# Reading a nanobody interface, one side chain at a time

The target is a pyridoxal phosphate-dependent enzyme of the aminotransferase class III fold, from an Actinomycetes bacterium; the sequence shown may be just one domain of it. The binding site is largely helical, bordered by loops, and mixes polar and charged side chains with a few hydrophobic ones.

Target sequence: MANLKLMDANDTVGNAAHLGDVLGQRLAPLESHQGVVEVRRLGTMTGIEVSPVDGLERTGFEICQIMKNNGVLTRPLGDVVVLMPPLAMNDTDLNTVVDVCISAIDQVTG

The binder is a 114-residue nanobody, and it starts as: QVQLVETGGGLVQPGGSLRLSCTASGFTVRDNSMTWYRQAPGKQRELVAVISMGSDGTNYTDSVRGRFTISRDNTKNMVYLQMNSLKPEDTAVYYCNVVGYKSWGQGTQVTVSS

Residues are numbered sequentially along each chain, with no antibody numbering scheme. All structures and binding effects here are computed estimates that only experiments could confirm.

In the starting model, the nanobody uses its three complementarity-determining regions (CDRs) to meet the target's Arg26 and the helix running from Thr92 to Gln107. Its framework also takes part, reaching the target's Asn69, Asn70, Ser103 and Gln107. Each candidate makes one substitution in the running best, which is initially the starting design.

## 1. Methionine to alanine at 53

What happens when p.Met53Ala shortens a CDR2 side chain? The candidate ties with the running best in silico and is not kept.

The methionine rests against the target's Arg26, whereas alanine loses that contact and only grazes the target's Asp99. Packing along an arginine's hydrocarbon stem can be useful, but here it seems to contribute little.

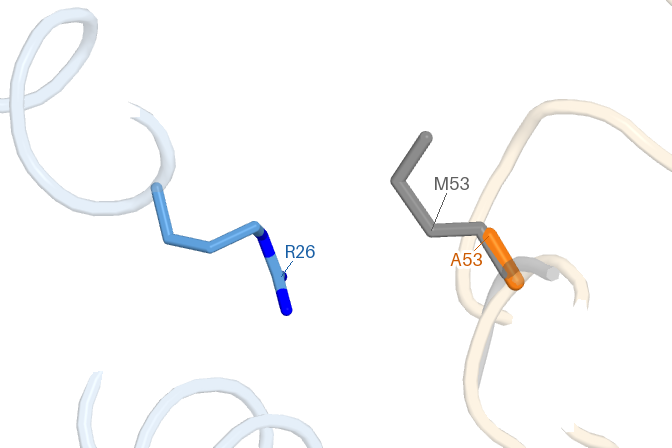
p.Met53Ala is shown beside the target's Arg26, with the old side chain gray, the new one orange and the target's residues blue. Dashes in these pictures mark polar contacts in a single prediction; only those that persist from model to model count as bonds in the text.

## 2. Serine to aspartate at 55

How does CDR2 take the negative charge of p.Ser55Asp? There is no appreciable change in silico, so the running best stands.

Serine lies against the target's Thr92. Aspartate preserves that contact and adds a hydrogen bond to the same threonine. A carboxylate must shed water to make such a bond, which may cancel the benefit.

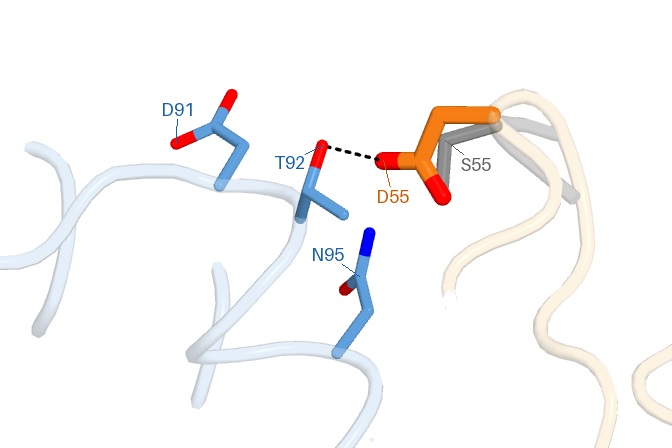
p.Ser55Asp is shown with the target's Asp91, Thr92 and Asn95.

## 3. Serine to alanine at 33

What does removing a CDR1 hydroxyl with p.Ser33Ala do? The candidate underperforms the running best by a wide margin in silico.

The serine hydrogen-bonds to the target's Asp99, and with alanine the complex can no longer be modelled reliably. Since the two residues differ only by the hydroxyl, the likely explanation is that the target's carboxylate needs a polar partner here.

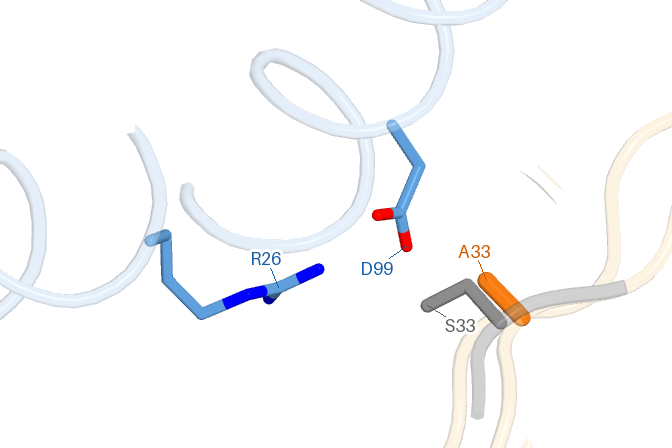
p.Ser33Ala is shown with the target's Arg26 and Asp99.

## 4. Valine to phenylalanine at 99

How does an aromatic ring fare in CDR3, with p.Val99Phe? In silico, it severely underperforms the running best.

The binder's valine nestles against the target's Asp99 and Ile102. Phenylalanine yields no trustworthy binding arrangement. A ring offers more hydrophobic surface, but it probably cannot fit where valine sits so close to the helix.

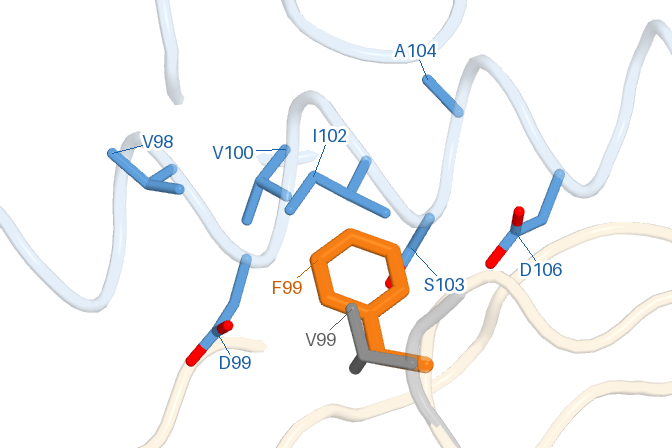
p.Val99Phe is laid onto the earlier design's pose, among target residues including Asp99, Ile102, Ser103 and Asp106.

## 5. Valine to isoleucine at 99

And what of p.Val99Ile, which adds a single carbon? This candidate plainly underperforms the running best in silico.

Isoleucine touches the target's Asp99 and Ile102 just as valine does, and the binder's Lys102 even gains a hydrogen bond to the target's Thr109. These contacts do not explain the decline, though a tight space would be consistent with it.

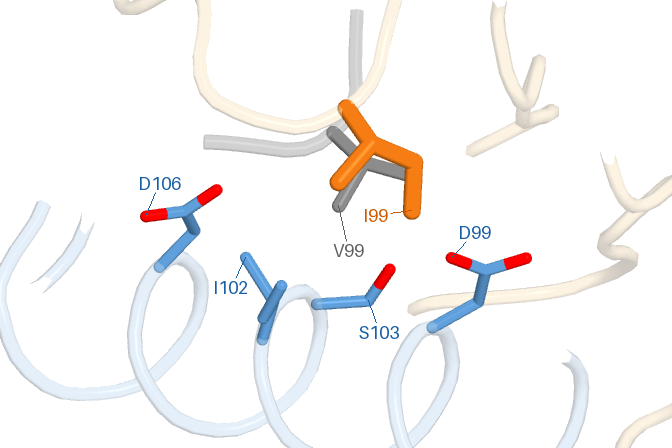
p.Val99Ile is shown with the target's Asp99, Ile102, Ser103 and Asp106.

## 6. Glycine to leucine at 57

What follows when p.Gly57Leu puts a hydrophobic side chain into CDR2? The result underperforms the running best heavily in silico.

Glycine just skims the target's Thr92 and Thr96, and the leucine version finds no dependable placement. Light contact need not mean spare room: leucine may crowd the threonines or disturb the shape of its own loop.

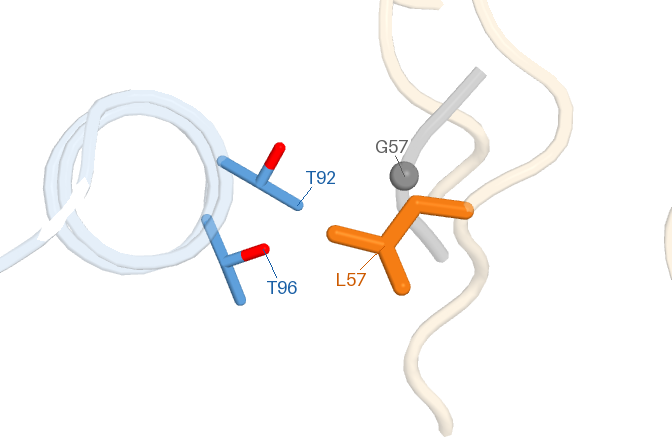
p.Gly57Leu is shown with the target's Thr92 and Thr96.

## 7. Serine to proline at 52

What is the effect of stiffening CDR2 with p.Ser52Pro? The candidate greatly underperforms the running best in silico.

Serine donates a hydrogen bond to the target's Asp99; with proline, the model cannot settle on a convincing complex. Proline removes the hydroxyl and the backbone NH while restricting the chain's angles, so a distorted loop is one plausible cause.

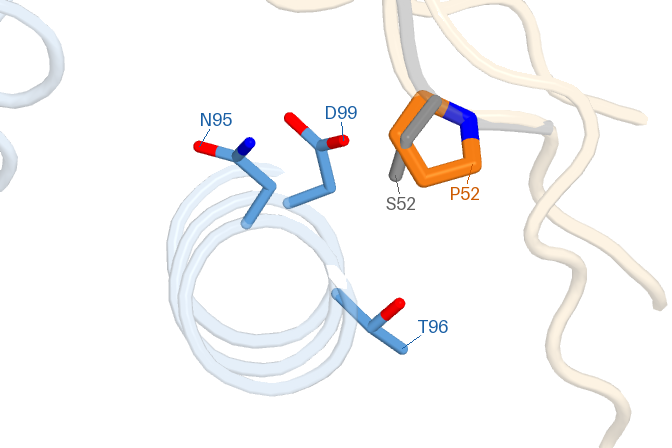
p.Ser52Pro is laid onto the earlier design's pose, with the target's Asn95, Thr96 and Asp99.

## 8. Lysine to tryptophan at 102

What does p.Lys102Trp bring to CDR3? It clearly underperforms in silico, and the running best is unchanged.

The lysine brushes the target's His33, Gln34, Thr109 and Gly110, while tryptophan retains only a faint contact with Gln34. The large ring apparently finds no pocket at this edge of the site, leaving little to repay its bulk.

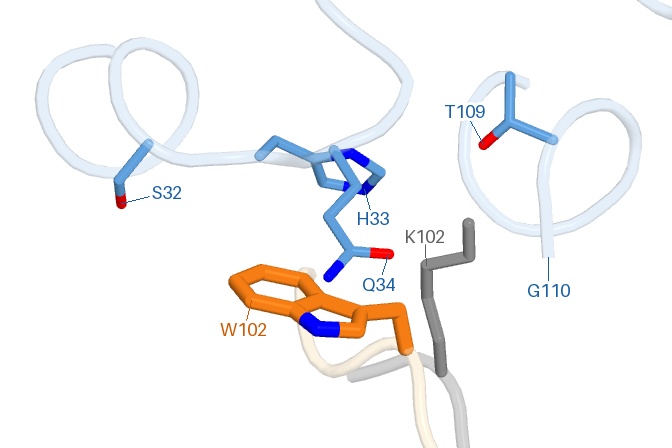
p.Lys102Trp is shown with the target's Ser32, His33, Gln34, Thr109 and Gly110.

## 9. Glycine to arginine at 100

How does CDR3 respond to the positive charge of p.Gly100Arg? Against the running best, the candidate underperforms drastically in silico.

The binder's glycine hydrogen-bonds through its backbone to the target's Asp106. Arginine could in principle pair with that acid, yet no credible pose emerges. The backbone's close approach may depend on having no side chain in the way.

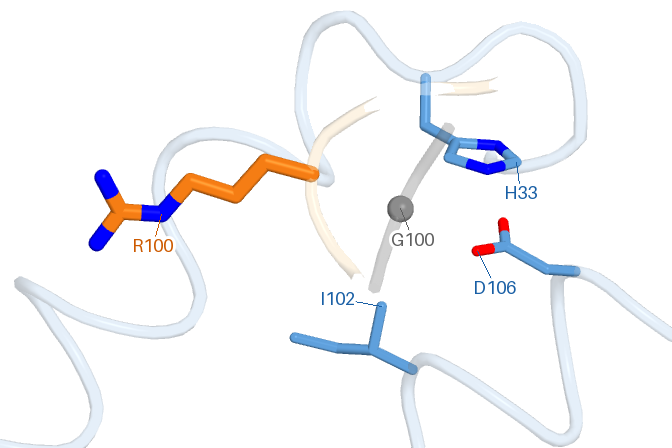
p.Gly100Arg is shown with the target's His33, Ile102 and Asp106.

## 10. Threonine to asparagine at 35

What comes of exchanging one polar CDR1 residue for another, with p.Thr35Asn? The candidate outperforms the running best in silico and takes its place.

Threonine hardly reaches the target's Ser103, but asparagine forms a hydrogen bond with it. The amide extends a little farther and can both donate and accept, which suits a serine partner. The binder's Lys102 also gains a bond to the target's Thr109, but that appeared with p.Val99Ile too, so the bond to Ser103 is the likelier source of the gain. Asn35 is carried forward.

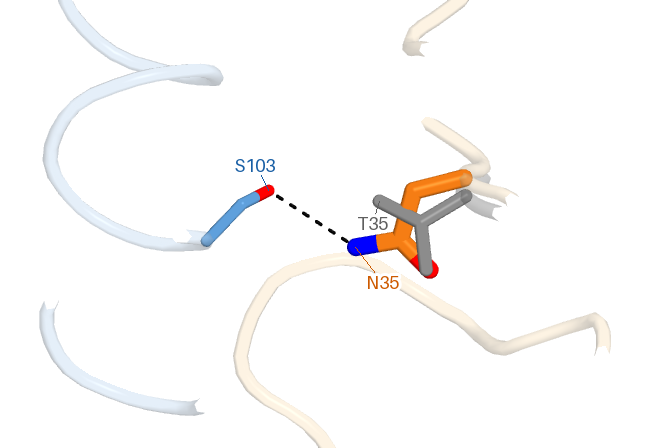
p.Thr35Asn is shown with the target's Ser103.

## 11. Serine to glutamine at 33

What does a longer polar residue do in CDR1, with p.Ser33Gln? It underperforms the new running best by a large margin in silico.

The binder's Ser33 now hydrogen-bonds to the target's Arg26 as well as Asp99, and sits snugly against the latter. Glutamine leaves the complex without a reliable model. Taken with the alanine result, this suggests that the position needs both polarity and a short reach.

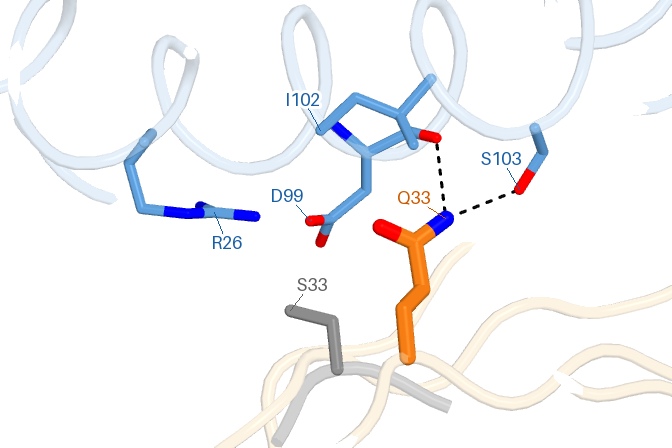
p.Ser33Gln is shown with the target's Arg26, Asp99, Ile102 and Ser103.

## 12. Glycine to leucine at 100

How does the uncharged substitution p.Gly100Leu compare? In silico, the candidate falls far short, underperforming the running best.

Leucine makes hydrophobic contact with the target's Pro29 and Ile102, but glycine's backbone hydrogen bond to the target's Asp106 disappears. With arginine and leucine both faring badly, bulk or altered backbone geometry is a better explanation than charge.

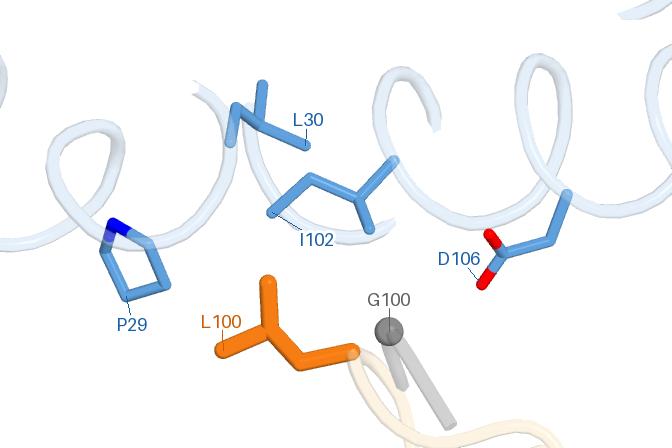
p.Gly100Leu is shown with the target's Pro29, Leu30, Ile102 and Asp106.

## 13. Glycine to serine at 57

Where does p.Gly57Ser leave the design? It is about level with the running best in silico and is not adopted.

Where glycine only skims the target's Thr92 and Thr96, serine hydrogen-bonds to Thr96. Meanwhile, the binder's Ser55 loses its contact with the target's Thr92, perhaps offsetting the gain. The position evidently tolerates a small polar side chain better than it does leucine.

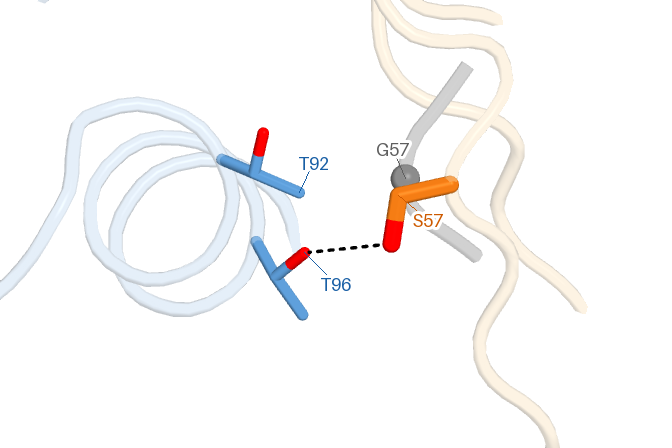
p.Gly57Ser is shown with the target's Thr92 and Thr96.

## 14. Tyrosine to aspartate at 101

What happens when p.Tyr101Asp trades a CDR3 ring for an acid? The candidate matches the running best in silico, and tyrosine stays.

Either residue makes only marginal contact with the target's Asp106. Such indifference to size and charge suggests that this side chain lies mostly outside the interface, even though it directly follows the binder's sensitive Gly100.

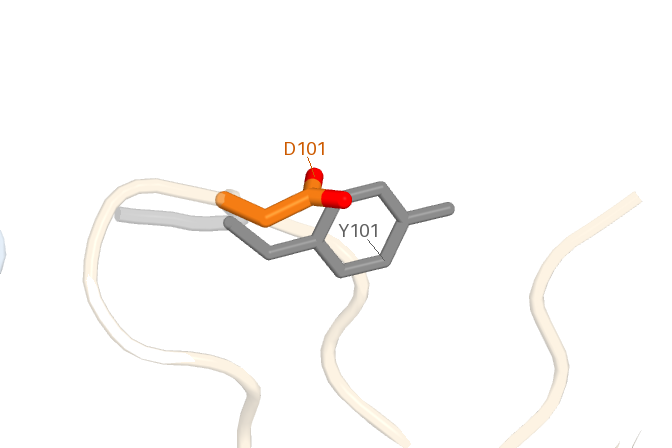
p.Tyr101Asp is shown with no target residue close enough to be drawn.

## 15. Serine to threonine at 52

What difference does the extra methyl group of p.Ser52Thr make? Next to none in silico, so the running best holds.

Serine touches the target's Asn95 and hydrogen-bonds to its Asp99. Threonine gives up that bond and leans on the target's Asn95 and Thr96. The bond therefore looks replaceable, which makes backbone disruption the more persuasive reading of the earlier proline result.

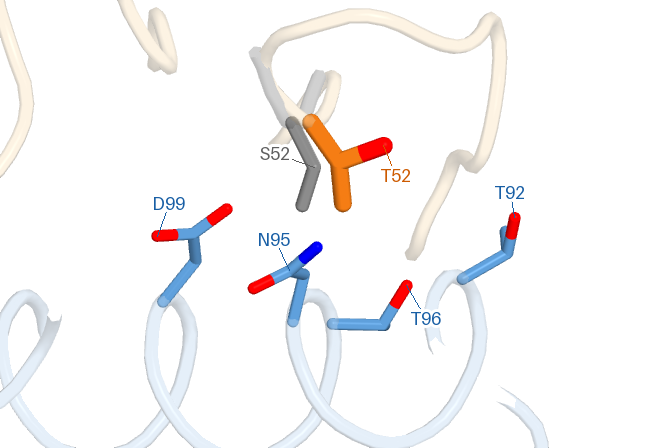
p.Ser52Thr is shown with the target's Thr92, Asn95, Thr96 and Asp99.

## 16. Valine to tyrosine at 50

How does p.Val50Tyr play out at the beginning of CDR2? The candidate underperforms the running best very substantially in silico.

Valine lies against the target's Asp99, and the tyrosine version cannot be placed with any certainty. Although a tyrosine hydroxyl can bond to aspartate, the ring carrying it is probably too large for this space against the helix.

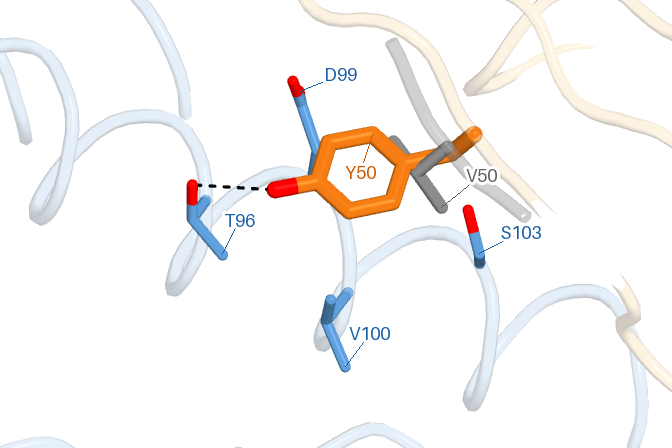
p.Val50Tyr is shown with the target's Thr96, Asp99, Val100 and Ser103.

## 17. Asparagine to tyrosine at 59

And a tyrosine farther along CDR2, with p.Asn59Tyr? This one distinctly underperforms the running best in silico.

Asparagine hydrogen-bonds to the backbone of the target's Asn70 and touches its Thr96 and Val100. Tyrosine packs against Asn70 and Val100 but loses the bond, and the binder's Thr61 also loses its bond to the backbone of the target's Asn69. The ring seems to unsettle a polar network that its packing cannot replace.

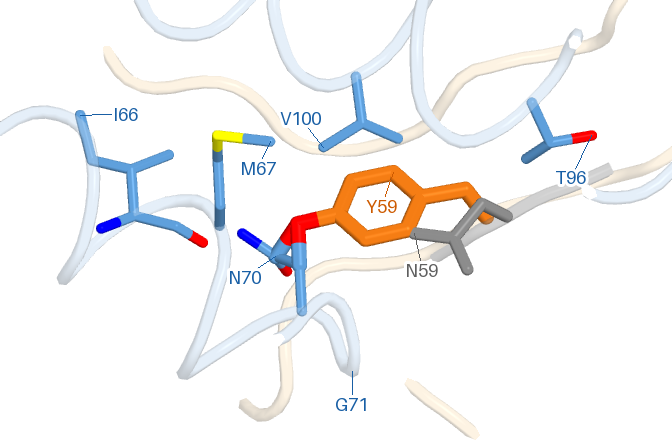
p.Asn59Tyr is shown with target residues including Asn70, Gly71, Thr96 and Val100.

## 18. Valine to leucine at 99

What changes when p.Val99Leu moves a CDR3 side chain's branch point outward? In silico, the candidate underperforms the running best by a long way.

Valine's fit against the target's Asp99 and Ile102 gives way to an unreliable model. All the replacements tried here are larger than valine, and isoleucine, which shares its branching next to the backbone, does the least harm. Both size and shape appear to matter.

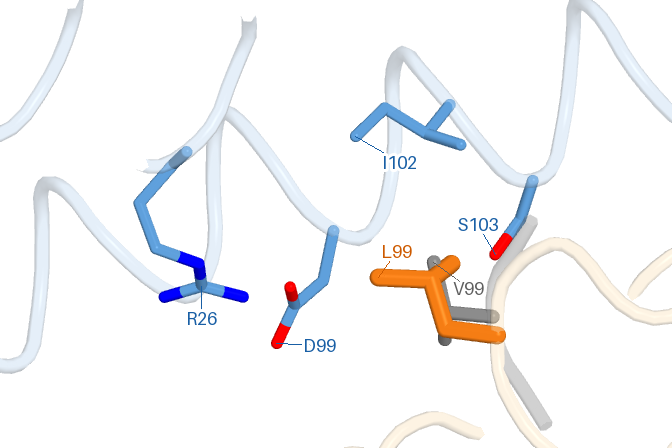
p.Val99Leu is shown with the target's Arg26, Asp99, Ile102 and Ser103.

## 19. Lysine to proline at 102

What is the effect of stiffening CDR3 with p.Lys102Pro? The candidate outperforms the running best in silico and replaces it.

In the design carrying Asn35, the lysine rests on the target's Asp106 and hydrogen-bonds to the side chain and backbone of its Thr109. Proline keeps only the contact with Asp106, so the contacts alone do not explain the gain. Its compact ring may hold CDR3 in a suitable shape, something neither flexible lysine nor bulky tryptophan would enforce.

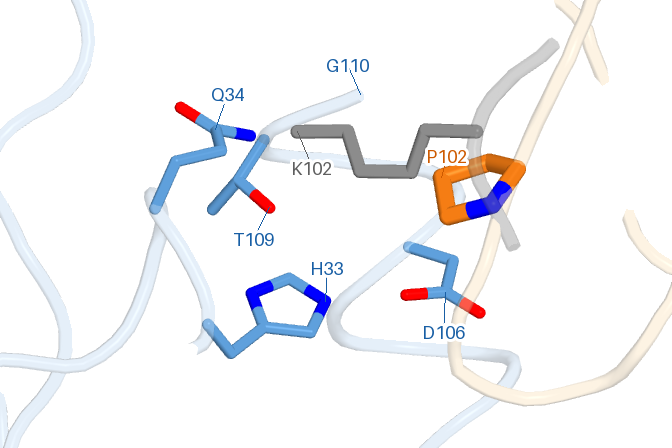
p.Lys102Pro is shown with the target's His33, Gln34, Asp106, Thr109 and Gly110.

## What this target wants from a binder

The best design overall carries p.Thr35Asn/p.Lys102Pro. It outperforms the starting design by a wide margin in silico, and its interface is predicted with confidence.

Final sequence: QVQLVETGGGLVQPGGSLRLSCTASGFTVRDNSMNWYRQAPGKQRELVAVISMGSDGTNYTDSVRGRFTISRDNTKNMVYLQMNSLKPEDTAVYYCNVVGYPSWGQGTQVTVSS

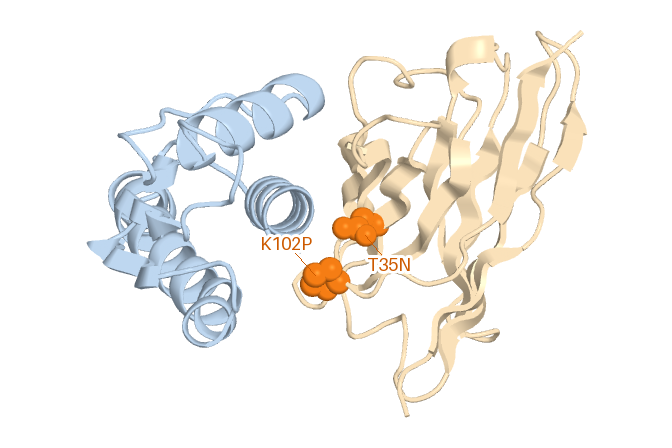
The whole final complex is shown with the target pale blue, the binder pale orange and the side chains that differ from the start as orange spheres.

The predictions favor compact residues along the target's helix. On the binder, that means Ser33 to bond with the target's Arg26 and Asp99, Asn35 to reach its Ser103, and valines at 50 and 99 to fit around its Asp99 and Ile102. They also favor the binder's Gly100, whose backbone meets the target's Asp106, and a compact, rigid proline at binder position 102.

Near the target's Asn69 and Asn70, the models favor keeping the binder's Asn59, which bonds to the target's backbone alongside framework residues Thr61 and Asp62. The framework's Tyr37, Arg45 and Leu47 contact the target around Ser103, Gln107 and Gly110. None of these framework residues is varied, so their individual importance is untested.

There is some latitude at binder positions 53, 55 and 101, while 52 accepts threonine and 57 accepts serine, all without predicted gain. The predictions argue against proline at binder position 52, alanine or glutamine at 33, and added bulk at 50, 57, 59, 99, 100 or 102. On this surface, they favor a well-placed short side chain and an undisturbed backbone over simply adding contacts.